Binder design against a GINS subunit domain-containing protein from rosids

Target sequence: MYGRTACQLVKEFASGDKGQLVSFNSDLFQQVVAECSQHLLELQSLIRKMEEERLDIQTVRNADYYGALIHHLTLVRNKRCLMAYVYNRAEIIRNLLWKIGHVLPQEIEEKLSHAEGEYFKKHSAALKYYMSKVMVDLTVGQMEELSG

Starting minibinder: MSKIEKAEEIFEKGFEKHEDELGANALSNLLKQLGSAETKEERSKTIKKIIKLFDIWDEIMEEVLEAADDDDDDDDDDLFEFLFFFFFLFLIPS

The predicted pose of the binder on its target:
């Protein structure tokens, strides 16, 4: 039950061909984020309950502690799924930048979230500057080889 | 300034303000400490640190959400998606 939505998000990405960009699944992504928020609230509730129990508690780990651990572990798993989704999409976008330059085709642009579009713009400007610097350095290196 | 850039600024300032409490794996390390506590004093001190961590997170998130409400129509879904990803995940270990 817990983590099923995050697993589904990763399965949507894994079902495509390597390097093929699928539209960003905002609904599923936001559902996983909402599940993370709920687990964080449950974790907080358990920790605050443990604070209230401090006067009555011996030094033994109890159900509230293990409940907090379960919520924390679920958060870690959901984080890994969200990171894998975003990271793999960012890698595809980065590879497209290397292949086609600095202008996104409309077909690709409409598949991106707004934040992914902003990431591409920022990365593209930095790459354009880097590529112009590398071409200058490569030209100098070629001239040095020919004269040596 | 976009809502994402404004949110990034708020998070950056919040992390700088609370640098001693906010670190990579902060929650995971505190939960580990809690499970290893051998005295009531140690247990209570660790629980208070965890609660402080949540209070800091709530403070930062409240500020970000207030900034998002000032402009109701644009970027709210994108802002929530990536704010939660970038800064919530900083609190949770990789």
């Amino acid at each position: 039950m817990y983590g099923r939505t995050a697993c589904q998000l990763v399965k949507e990405f894994a079902s495509g061909d390597k390097g093929q960009l699928v539209s960003f699944n905002s609904d599923l992504f936001q559902q996983v984020v909402a599940e993370c928020s709920q687990h964080l609230l449950e974790l907080q509730s358990l920790i605050r309950k443990m604070e209230e129990e401090r006067l009555d508690i011996q030094t033994v780990r109890n159900a509230d502690y293990y409940g907090a651990l379960i919520h924390h572990l679920t958060l870690v798993r959901n984080k890994r799924c969200l990171m894998a989704y975003v990271y793999n999409r960012a890698e595809i976008i980065r590879n497209l930048l290397w292949k086609i330059g600095h202008v996104l085709p409309q077909e690709i642009e409409e598949k991106l979230s707004h934040a992914e579009g902003e990431y591409f713009k920022k990365h593209s400007a930095a790459l354009k500057y880097y590529m112009s610097k590398v071409m200058v350095d490569l030209t100098v290196g070629q001239m040095e080889e020919l004269s040596g | 300034m976009s809502k994402i850039e404004k949110a990034e600024e708020i998070f950056e300032k919040g992390f700088e303000k609370h640098e001693d409490e906010l670190g990579a794996n902060a929650l995971s390390n505190l939960l580990k400490q809690l499970g290893s506590a051998e005295t009531k004093e140690e247990r209570s001190k660790t629980i208070k640190k965890i609660i402080k961590l949540f209070d800091i997170w709530d403070e930062i998130m409240e500020e970000v959400l207030e900034a998002a409400d000032d402009d109701d129509d644009d970027d709210d879904d994108d802002l929530f998606e990536f704010l939660f990803f970038f800064f919530f995940l900083f609190l949770i270990p990789s």

Every structure and every effect on binding described here is a computed prediction, not a measurement.

1. Problem: The binder takes glutamate in place of Gly35, methionine in place of Arg43 and serine in place of Asp58. Gly35 makes a backbone hydrogen bond to target Arg61, Arg43 grazes target Met50 and Asn62, and Asp58 grazes target Gln44. What happens? Solution: The variant underperforms in silico. Glu35 adds a hydrogen bond to target Tyr65 and Met43 packs against the target loop around Ile57, but binder Leu31, Phe54 and Leu89 each lose a contact, which may outweigh the gains. The starting design remains the parent sequence.

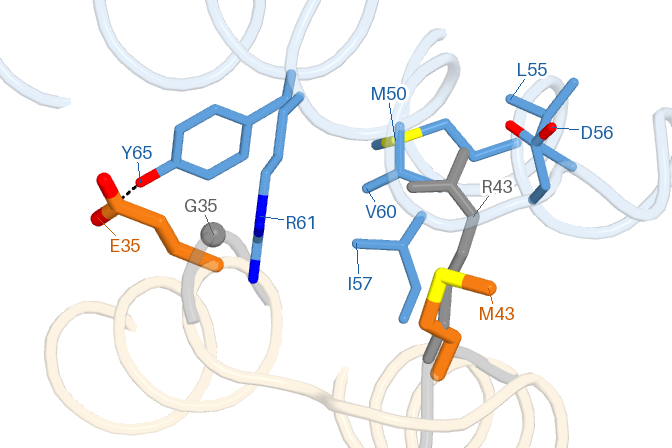
Replacements Met43 and Glu35 near target Ile57, Val60, Arg61 and Tyr65, with old side chains gray, new ones orange and target residues blue. Dashes in these pictures mark polar contacts in a single prediction; the text follows the consensus of the predictions, so the two can differ.

2. Problem: What about arginine in place of Phe54, histidine in place of Asp77 and serine in place of Phe84? Phe54 lies against target Leu40, Leu43, Gln44 and Ile47, Asp77 brushes target Gln30, and Phe84 covers target Val33, Cys36 and Ser37. Solution: These replacements are predicted to impair binding severely, leaving no reliable pose. Charged and polar side chains probably cannot stand in for rings on these largely nonpolar patches.

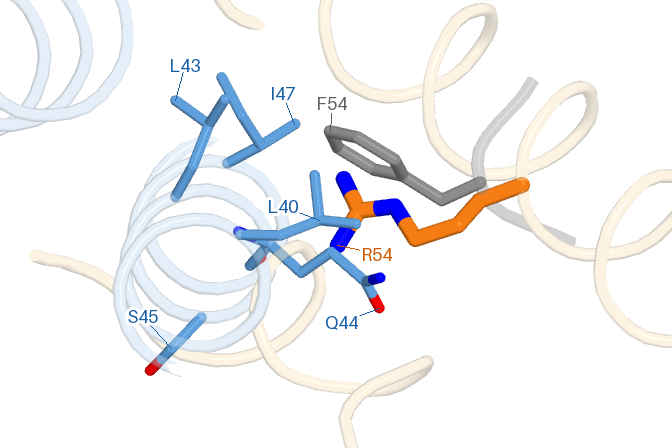
Replacement Arg54, laid onto the parent's pose, near target Leu40, Leu43, Gln44 and Ile47.

3. Problem: This round puts glutamate in place of Arg43, isoleucine in place of Phe85 and arginine in place of Leu89. Arg43 is peripheral, Phe85 packs against target Phe29, Leu82, Met83 and Val86, and Leu89 meets target Lys79 and Met83. How does it fare? Solution: It underperforms in silico. The binder shifts, and although Glu43 reaches target Val60, neither Ile85 nor Arg89 holds a steady contact. Lost hydrophobic packing is the likely cost.

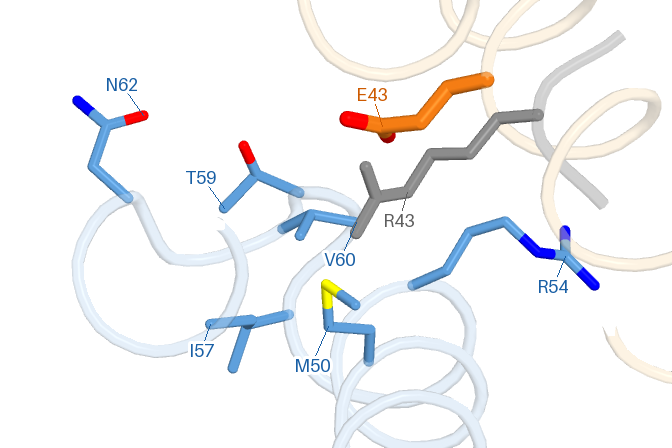
Replacement Glu43 near target Met50, Val60 and Asn62.

4. Problem: Consider leucine in place of Arg43, valine in place of Ile47 and serine in place of Phe80. Arg43 only skims the target, Ile47 rests on target Met50 and Glu51, and Phe80 has no steady partner there. What follows? Solution: Predicted binding is badly impaired, and no trustworthy complex emerges. Valine may be too short, or Phe80 may support the binder's own fold; this round cannot tell us.

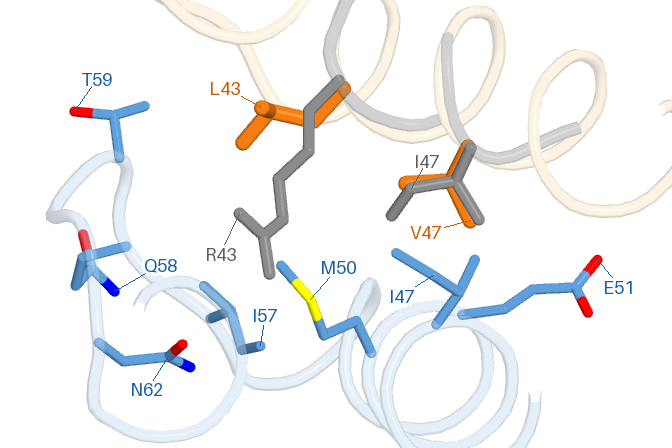
Replacements Leu43 and Val47, laid onto the parent's pose, near target Met50, Glu51 and Asn62.

5. Problem: Now take glutamate in place of Lys40, threonine in place of Glu81 and tryptophan in place of Phe82. Lys40 brushes target Leu55 and Ile57, Glu81 hydrogen-bonds to target Ser26 and lies on Phe29 and Gln30, and Phe82 touches target Ala115. Better or worse? Solution: The variant outperforms in silico and becomes the parent sequence. Trp82 spreads across target Phe24, Phe29, Val86 and Ala115, Thr81 trades the hydrogen bond for packing on target Val33, and Glu40 stays peripheral. Broader coverage of this nonpolar patch plausibly explains the gain.

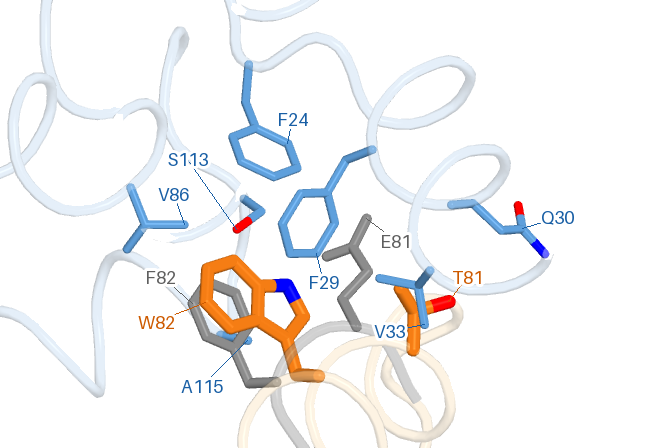
Replacements Thr81 and Trp82 near target Phe24, Phe29, Val33, Val86 and Ala115.

6. Problem: Ile4 touches target Ala115, Phe54 target Leu43 and Gln44, and Leu89 target Met83. What comes of phenylalanine in place of Ile4, leucine in place of Phe54 and valine in place of Leu89? Solution: The design underperforms heavily in silico, with no dependable pose. All three positions stay hydrophobic, so shape may be at fault, though no single replacement can be blamed.

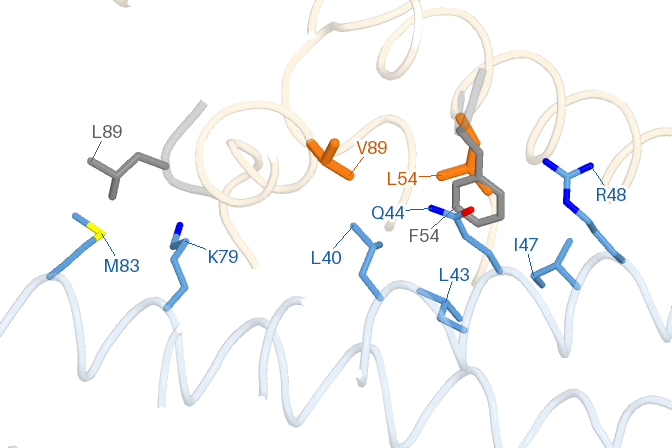
Replacements Leu54 and Val89, laid onto the parent's pose, near target Leu43, Gln44 and Met83.

7. Problem: Suppose we have lysine in place of Glu8, asparagine in place of Leu34 and methionine in place of Phe54. Glu8 has no steady target contact, Leu34 sits on target Met50 and Tyr65, and Phe54 on target Leu43 and Gln44. What should we expect? Solution: The set is predicted to impair binding sharply, and the binder cannot be placed with confidence. A short, polar asparagine is probably a poor partner for methionine and an aromatic ring.

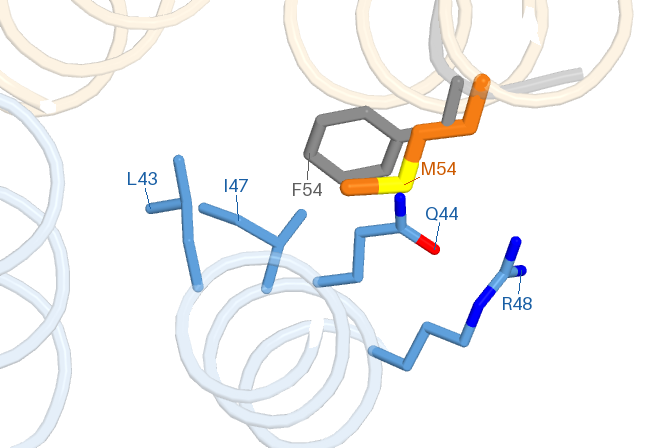
Replacement Met54, laid onto the parent's pose, near target Leu43, Gln44 and Ile47.

8. Problem: Next come glycine in place of Ser28, proline in place of Asp76 and phenylalanine in place of Trp82. Ser28 touches target His72, Asp76 has no regular target partner, and Trp82 spans the patch around target Phe29. What is the effect? Solution: The variant underperforms in silico. Phe82 makes no lasting contact and Gly28 hardly reaches His72. This supports a role for the larger ring, although glycine and proline may also weaken their helices.

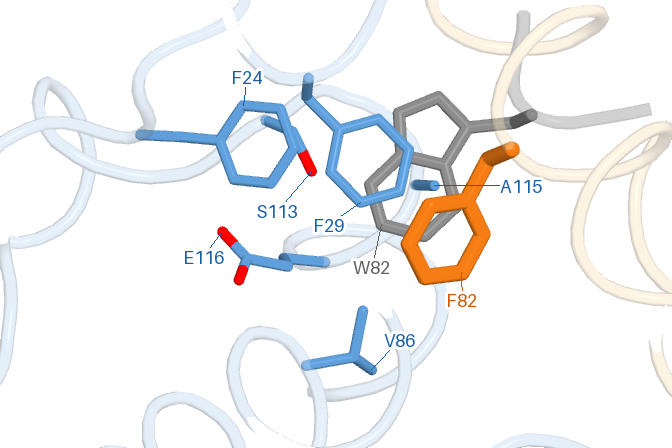
Replacement Phe82 near target Phe24, Phe29, Val86 and Ala115.

9. Problem: How does the binder respond to glutamine in place of Leu34, isoleucine in place of Phe54 and tyrosine in place of Phe88? Leu34 contacts target Met50 and Tyr65, Phe54 target Leu43 and Gln44, and Phe88 target Cys36, Leu75 and Lys79. Solution: It underperforms by a wide margin in silico, without a credible pose. As in round 7, a polar residue at 34 is suspect, but both rounds also alter position 54.

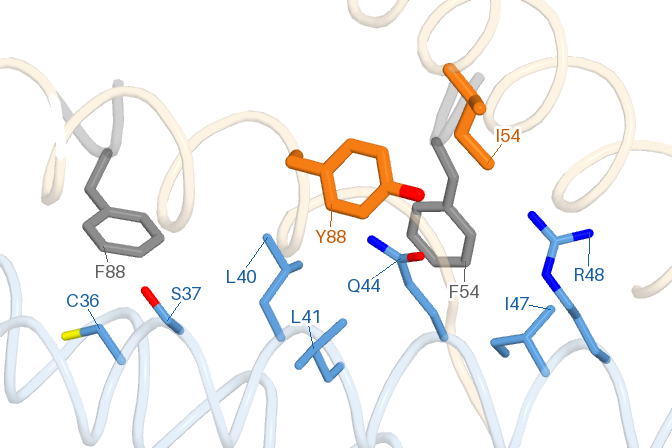
Replacements Tyr88 and Ile54, laid onto the parent's pose, near target Cys36, Leu40, Gln44 and Ile47.

10. Problem: Try arginine in place of Glu8, leucine in place of Ile51 and serine in place of Pro93. Glu8 lacks a steady target contact, Ile51 packs against target Ile47, Arg48 and Glu51, and Pro93 skims target Lys79. Which way does it go? Solution: The replacements are predicted to impair binding. Leu51 keeps the same partners, Arg8 finds none, and Ser93 gains a hydrogen bond to Lys79, so the contacts do not explain the decline.

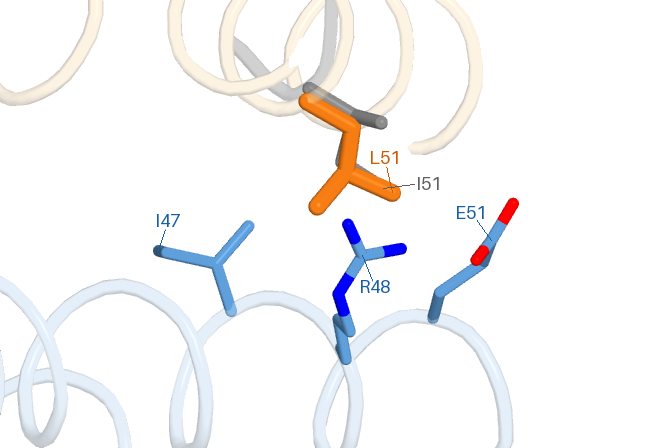
Replacement Leu51 near target Ile47, Arg48 and Glu51.

11. Problem: Leu27 lies on target His72, Ile51 on target Ile47, Arg48 and Glu51, and Asp58 just reaches target Gln44. What results from asparagine in place of Leu27, leucine in place of Ile51 and leucine in place of Asp58? Solution: In silico the variant falls far below the parent sequence, and its placement is uncertain. Leu51 kept its contacts in round 10, so lost nonpolar packing at 27 is a likelier cause, with Leu58 not excluded.

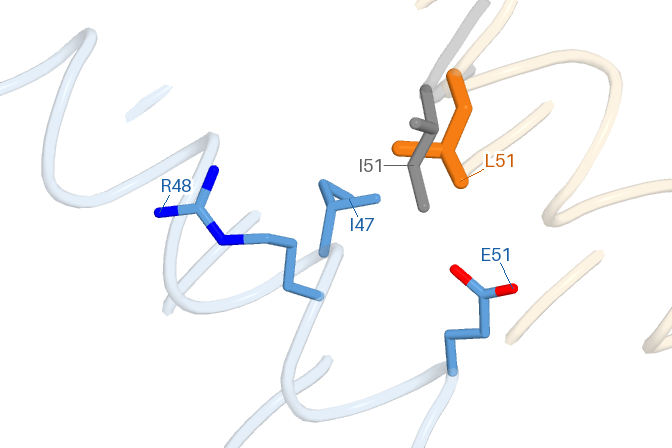
Replacement Leu51 beside target Ile47, Arg48 and Glu51.

12. Problem: This round brings isoleucine in place of Glu5, arginine in place of Glu8 and arginine in place of Lys32. Glu5 rests on target Lys122, Glu8 has no steady target partner, and Lys32 grazes target Tyr65. What changes? Solution: Predicted binding is about level, and the parent sequence stays. Ile5 only brushes Lys122, the arginines add no firm contact, and binder Met1 picks up target Glu118. These edge positions appear tolerant.

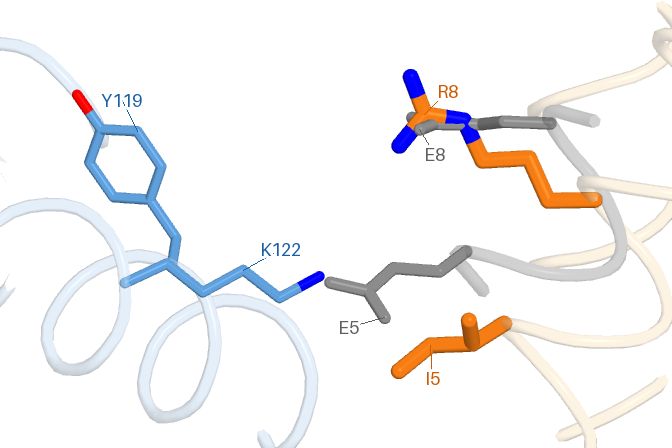
Replacements Arg8 and Ile5 near target Tyr119 and Lys122.

13. Problem: Take leucine in place of Ile51, glutamate in place of Asp78 and leucine in place of Phe88. Ile51 meets target Ile47, Arg48 and Glu51, Asp78 now just skims target Ser26, and Phe88 meets target Cys36, Leu75 and Lys79. How do they do? Solution: Together they are predicted to improve binding, and all pass into the new parent sequence. Glu78 hydrogen-bonds to the backbone of target His114, perhaps thanks to its longer reach, and binder Arg43 gains target Leu55. These gains may offset the losses: Leu51 leaves Arg48, Leu88 leaves Leu75, and binder Asp55 loses its salt bridge to Arg48.

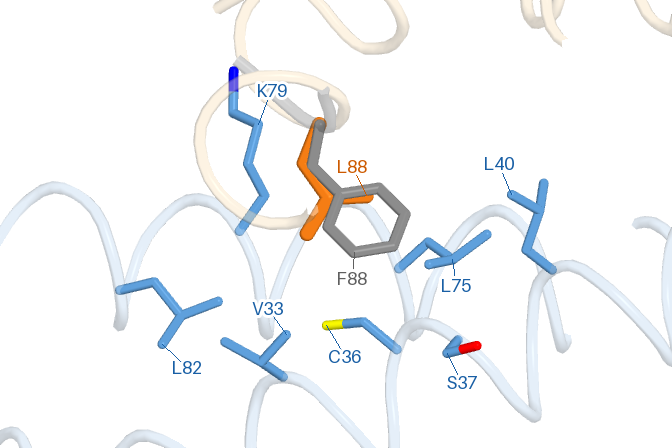
Replacement Leu88 near target Cys36, Leu75 and Lys79.

14. Problem: What about threonine in place of Gly14, serine in place of Thr39 and leucine in place of Phe54? Gly14 has no steady target contact, Thr39 brushes target Ile57, and Phe54 covers target Leu43, Gln44 and Ile47. Solution: The variant performs about equally in silico, and the parent sequence is kept. Thr14 and Ser39 hold no target contact, Leu54 settles on target Leu40 and Gln44, and the Asp55 salt bridge returns while other contacts come and go. Position 54 apparently needs no ring here, which turns suspicion in round 6 toward Phe4 or Val89.

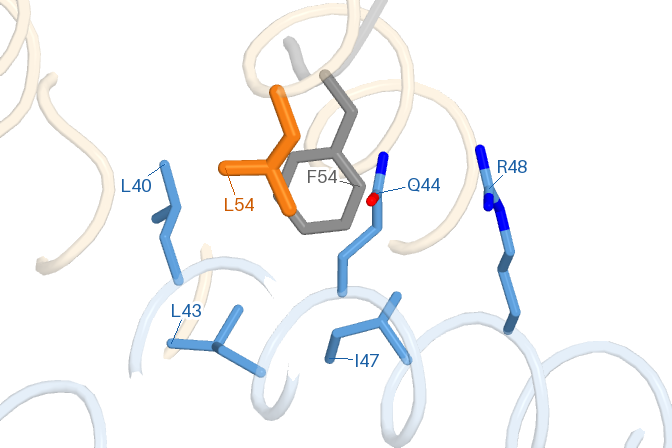
Replacement Leu54 near target Leu40, Leu43, Gln44 and Ile47.

15. Problem: Consider glutamate in place of Leu27, glutamine in place of Glu38 and glutamate in place of Ile92. Leu27 packs against target Leu43 and His72, Glu38 grazes target Ile57, and Ile92 makes a backbone hydrogen bond to target Lys79. What happens? Solution: The set is predicted to impair binding greatly, and no convincing pose remains. Burying a charge beside Leu43 is probably costly, though Glu92 may contribute.

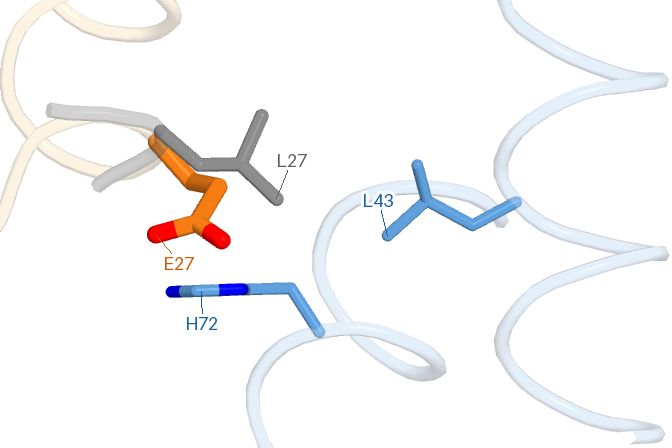
Replacement Glu27, laid onto the parent's pose, near target Leu43 and His72.

16. Problem: Now the binder has lysine in place of Leu31, serine in place of Leu51 and lysine in place of Glu78. Leu31 lies on target His72 and makes a backbone hydrogen bond to Tyr65, Leu51 meets target Ile47 and Glu51, and Glu78 bonds to the backbone of target His114. What follows? Solution: The design underperforms severely in silico, with no reliable placement. Nonpolar packing and a hydrogen-bond acceptor are removed together, and any of these losses could matter.

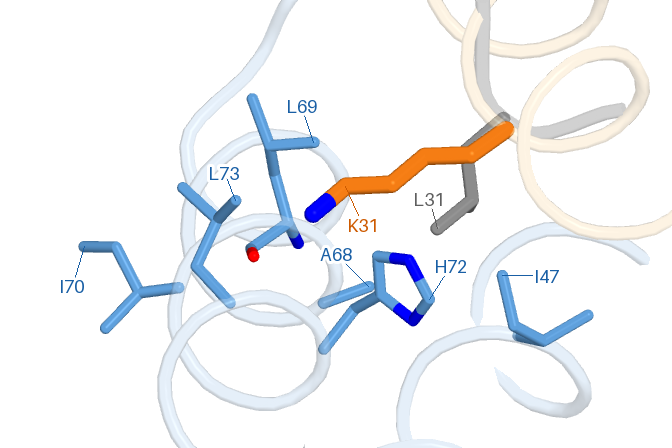
Replacement Lys31, laid onto the parent's pose, near target Ile47, Leu69 and His72.

17. Problem: Glu5 skims target Lys122, Leu31 meets target Tyr65 and His72, and Phe84 covers target Val33, Cys36, Ser37 and Leu40. What comes of glycine in place of Glu5, isoleucine in place of Leu31 and tyrosine in place of Phe84? Solution: Predicted binding hardly moves, so the parent sequence stands. Gly5 stays marginal, Ile31 keeps both partners, and Tyr84 gives up only Leu40, which binder Leu91 picks up. Similar side chains seem to serve equally well here.

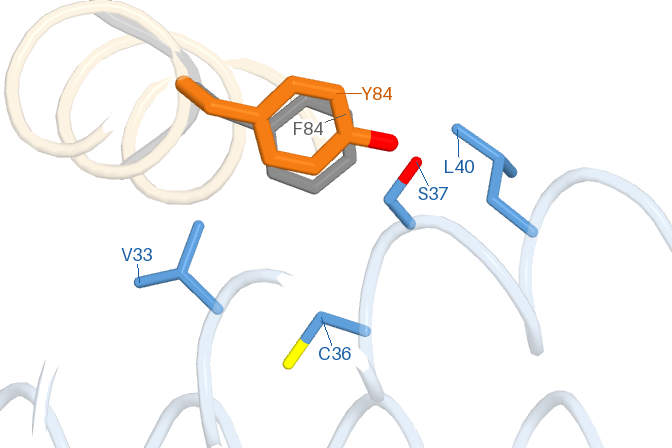
Replacement Tyr84 near target Val33, Cys36, Ser37 and Leu40.

18. Problem: Suppose we put phenylalanine in place of Leu27, lysine in place of Phe54 and methionine in place of Leu89. Leu27 contacts target Leu43 and His72, Phe54 target Leu43, Gln44 and Ile47, and Leu89 target Met83. How does it fare? Solution: A large impairment of binding is predicted, and the pose is unresolved. Lys54, like Arg54 in round 2, probably brings unwelcome charge to a nonpolar surface, and Phe27 may be too bulky.

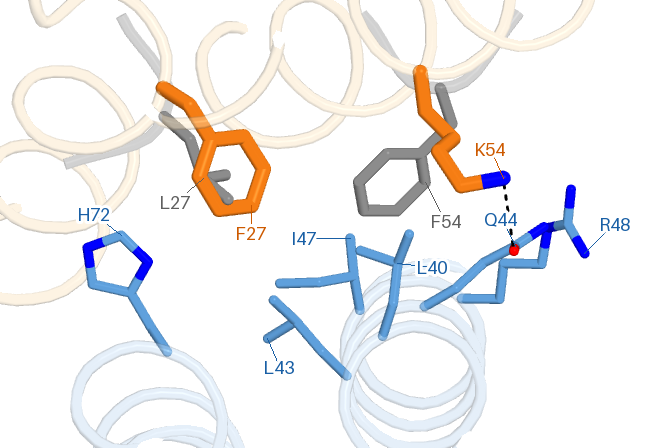
Replacements Lys54 and Phe27, laid onto the parent's pose, near target Leu43, Gln44, Ile47 and His72.

The best design is that of round 13, carrying Glu40, Thr81 and Trp82 from round 5 together with Leu51, Glu78 and Leu88. It far outperforms the start in silico, and its interface is predicted with confidence.

Final sequence: MSKIEKAEEIFEKGFEKHEDELGANALSNLLKQLGSAETEEERSKTIKKILKLFDIWDEIMEEVLEAADDDDDDDDDELFTWLFFFFLLFLIPS

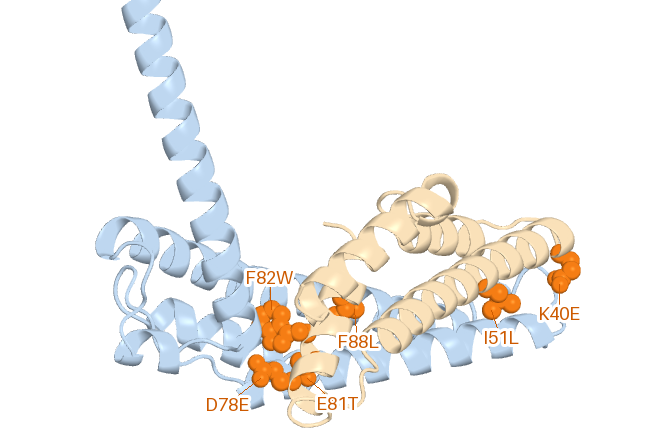
The whole final complex, with the target pale blue, the binder pale orange and side chains that differ from the start as orange spheres.

What does this target want? The predictions favor broad hydrophobic coverage, although replacements always come in groups, so individual roles are inferred. On the binder's fourth helix, they favor tryptophan at 82 and phenylalanine at 85 around target Phe29 and Val86, a compact threonine at 81, an aromatic ring at 84 over target Val33 and Cys36, and leucines at 88 and 89 against target Lys79 and Met83. On the second and third helices, they favor aliphatic residues at 27, 31, 34, 47 and 51 and phenylalanine or leucine at 54, facing target Leu43, Ile47, Met50, Tyr65 and His72.

Hydrogen bonds supplement this packing, from binder Glu78 to the backbone of target His114 and through backbone contacts with target Arg61, Tyr65 and Lys79. Edge positions such as binder 5 and 32 appear forgiving. The predictions argue against polar or charged residues at 27, 31, 34, 51 and 54, against smaller side chains at 82, 84 and 85, and against assuming that an extra hydrogen bond makes a better design.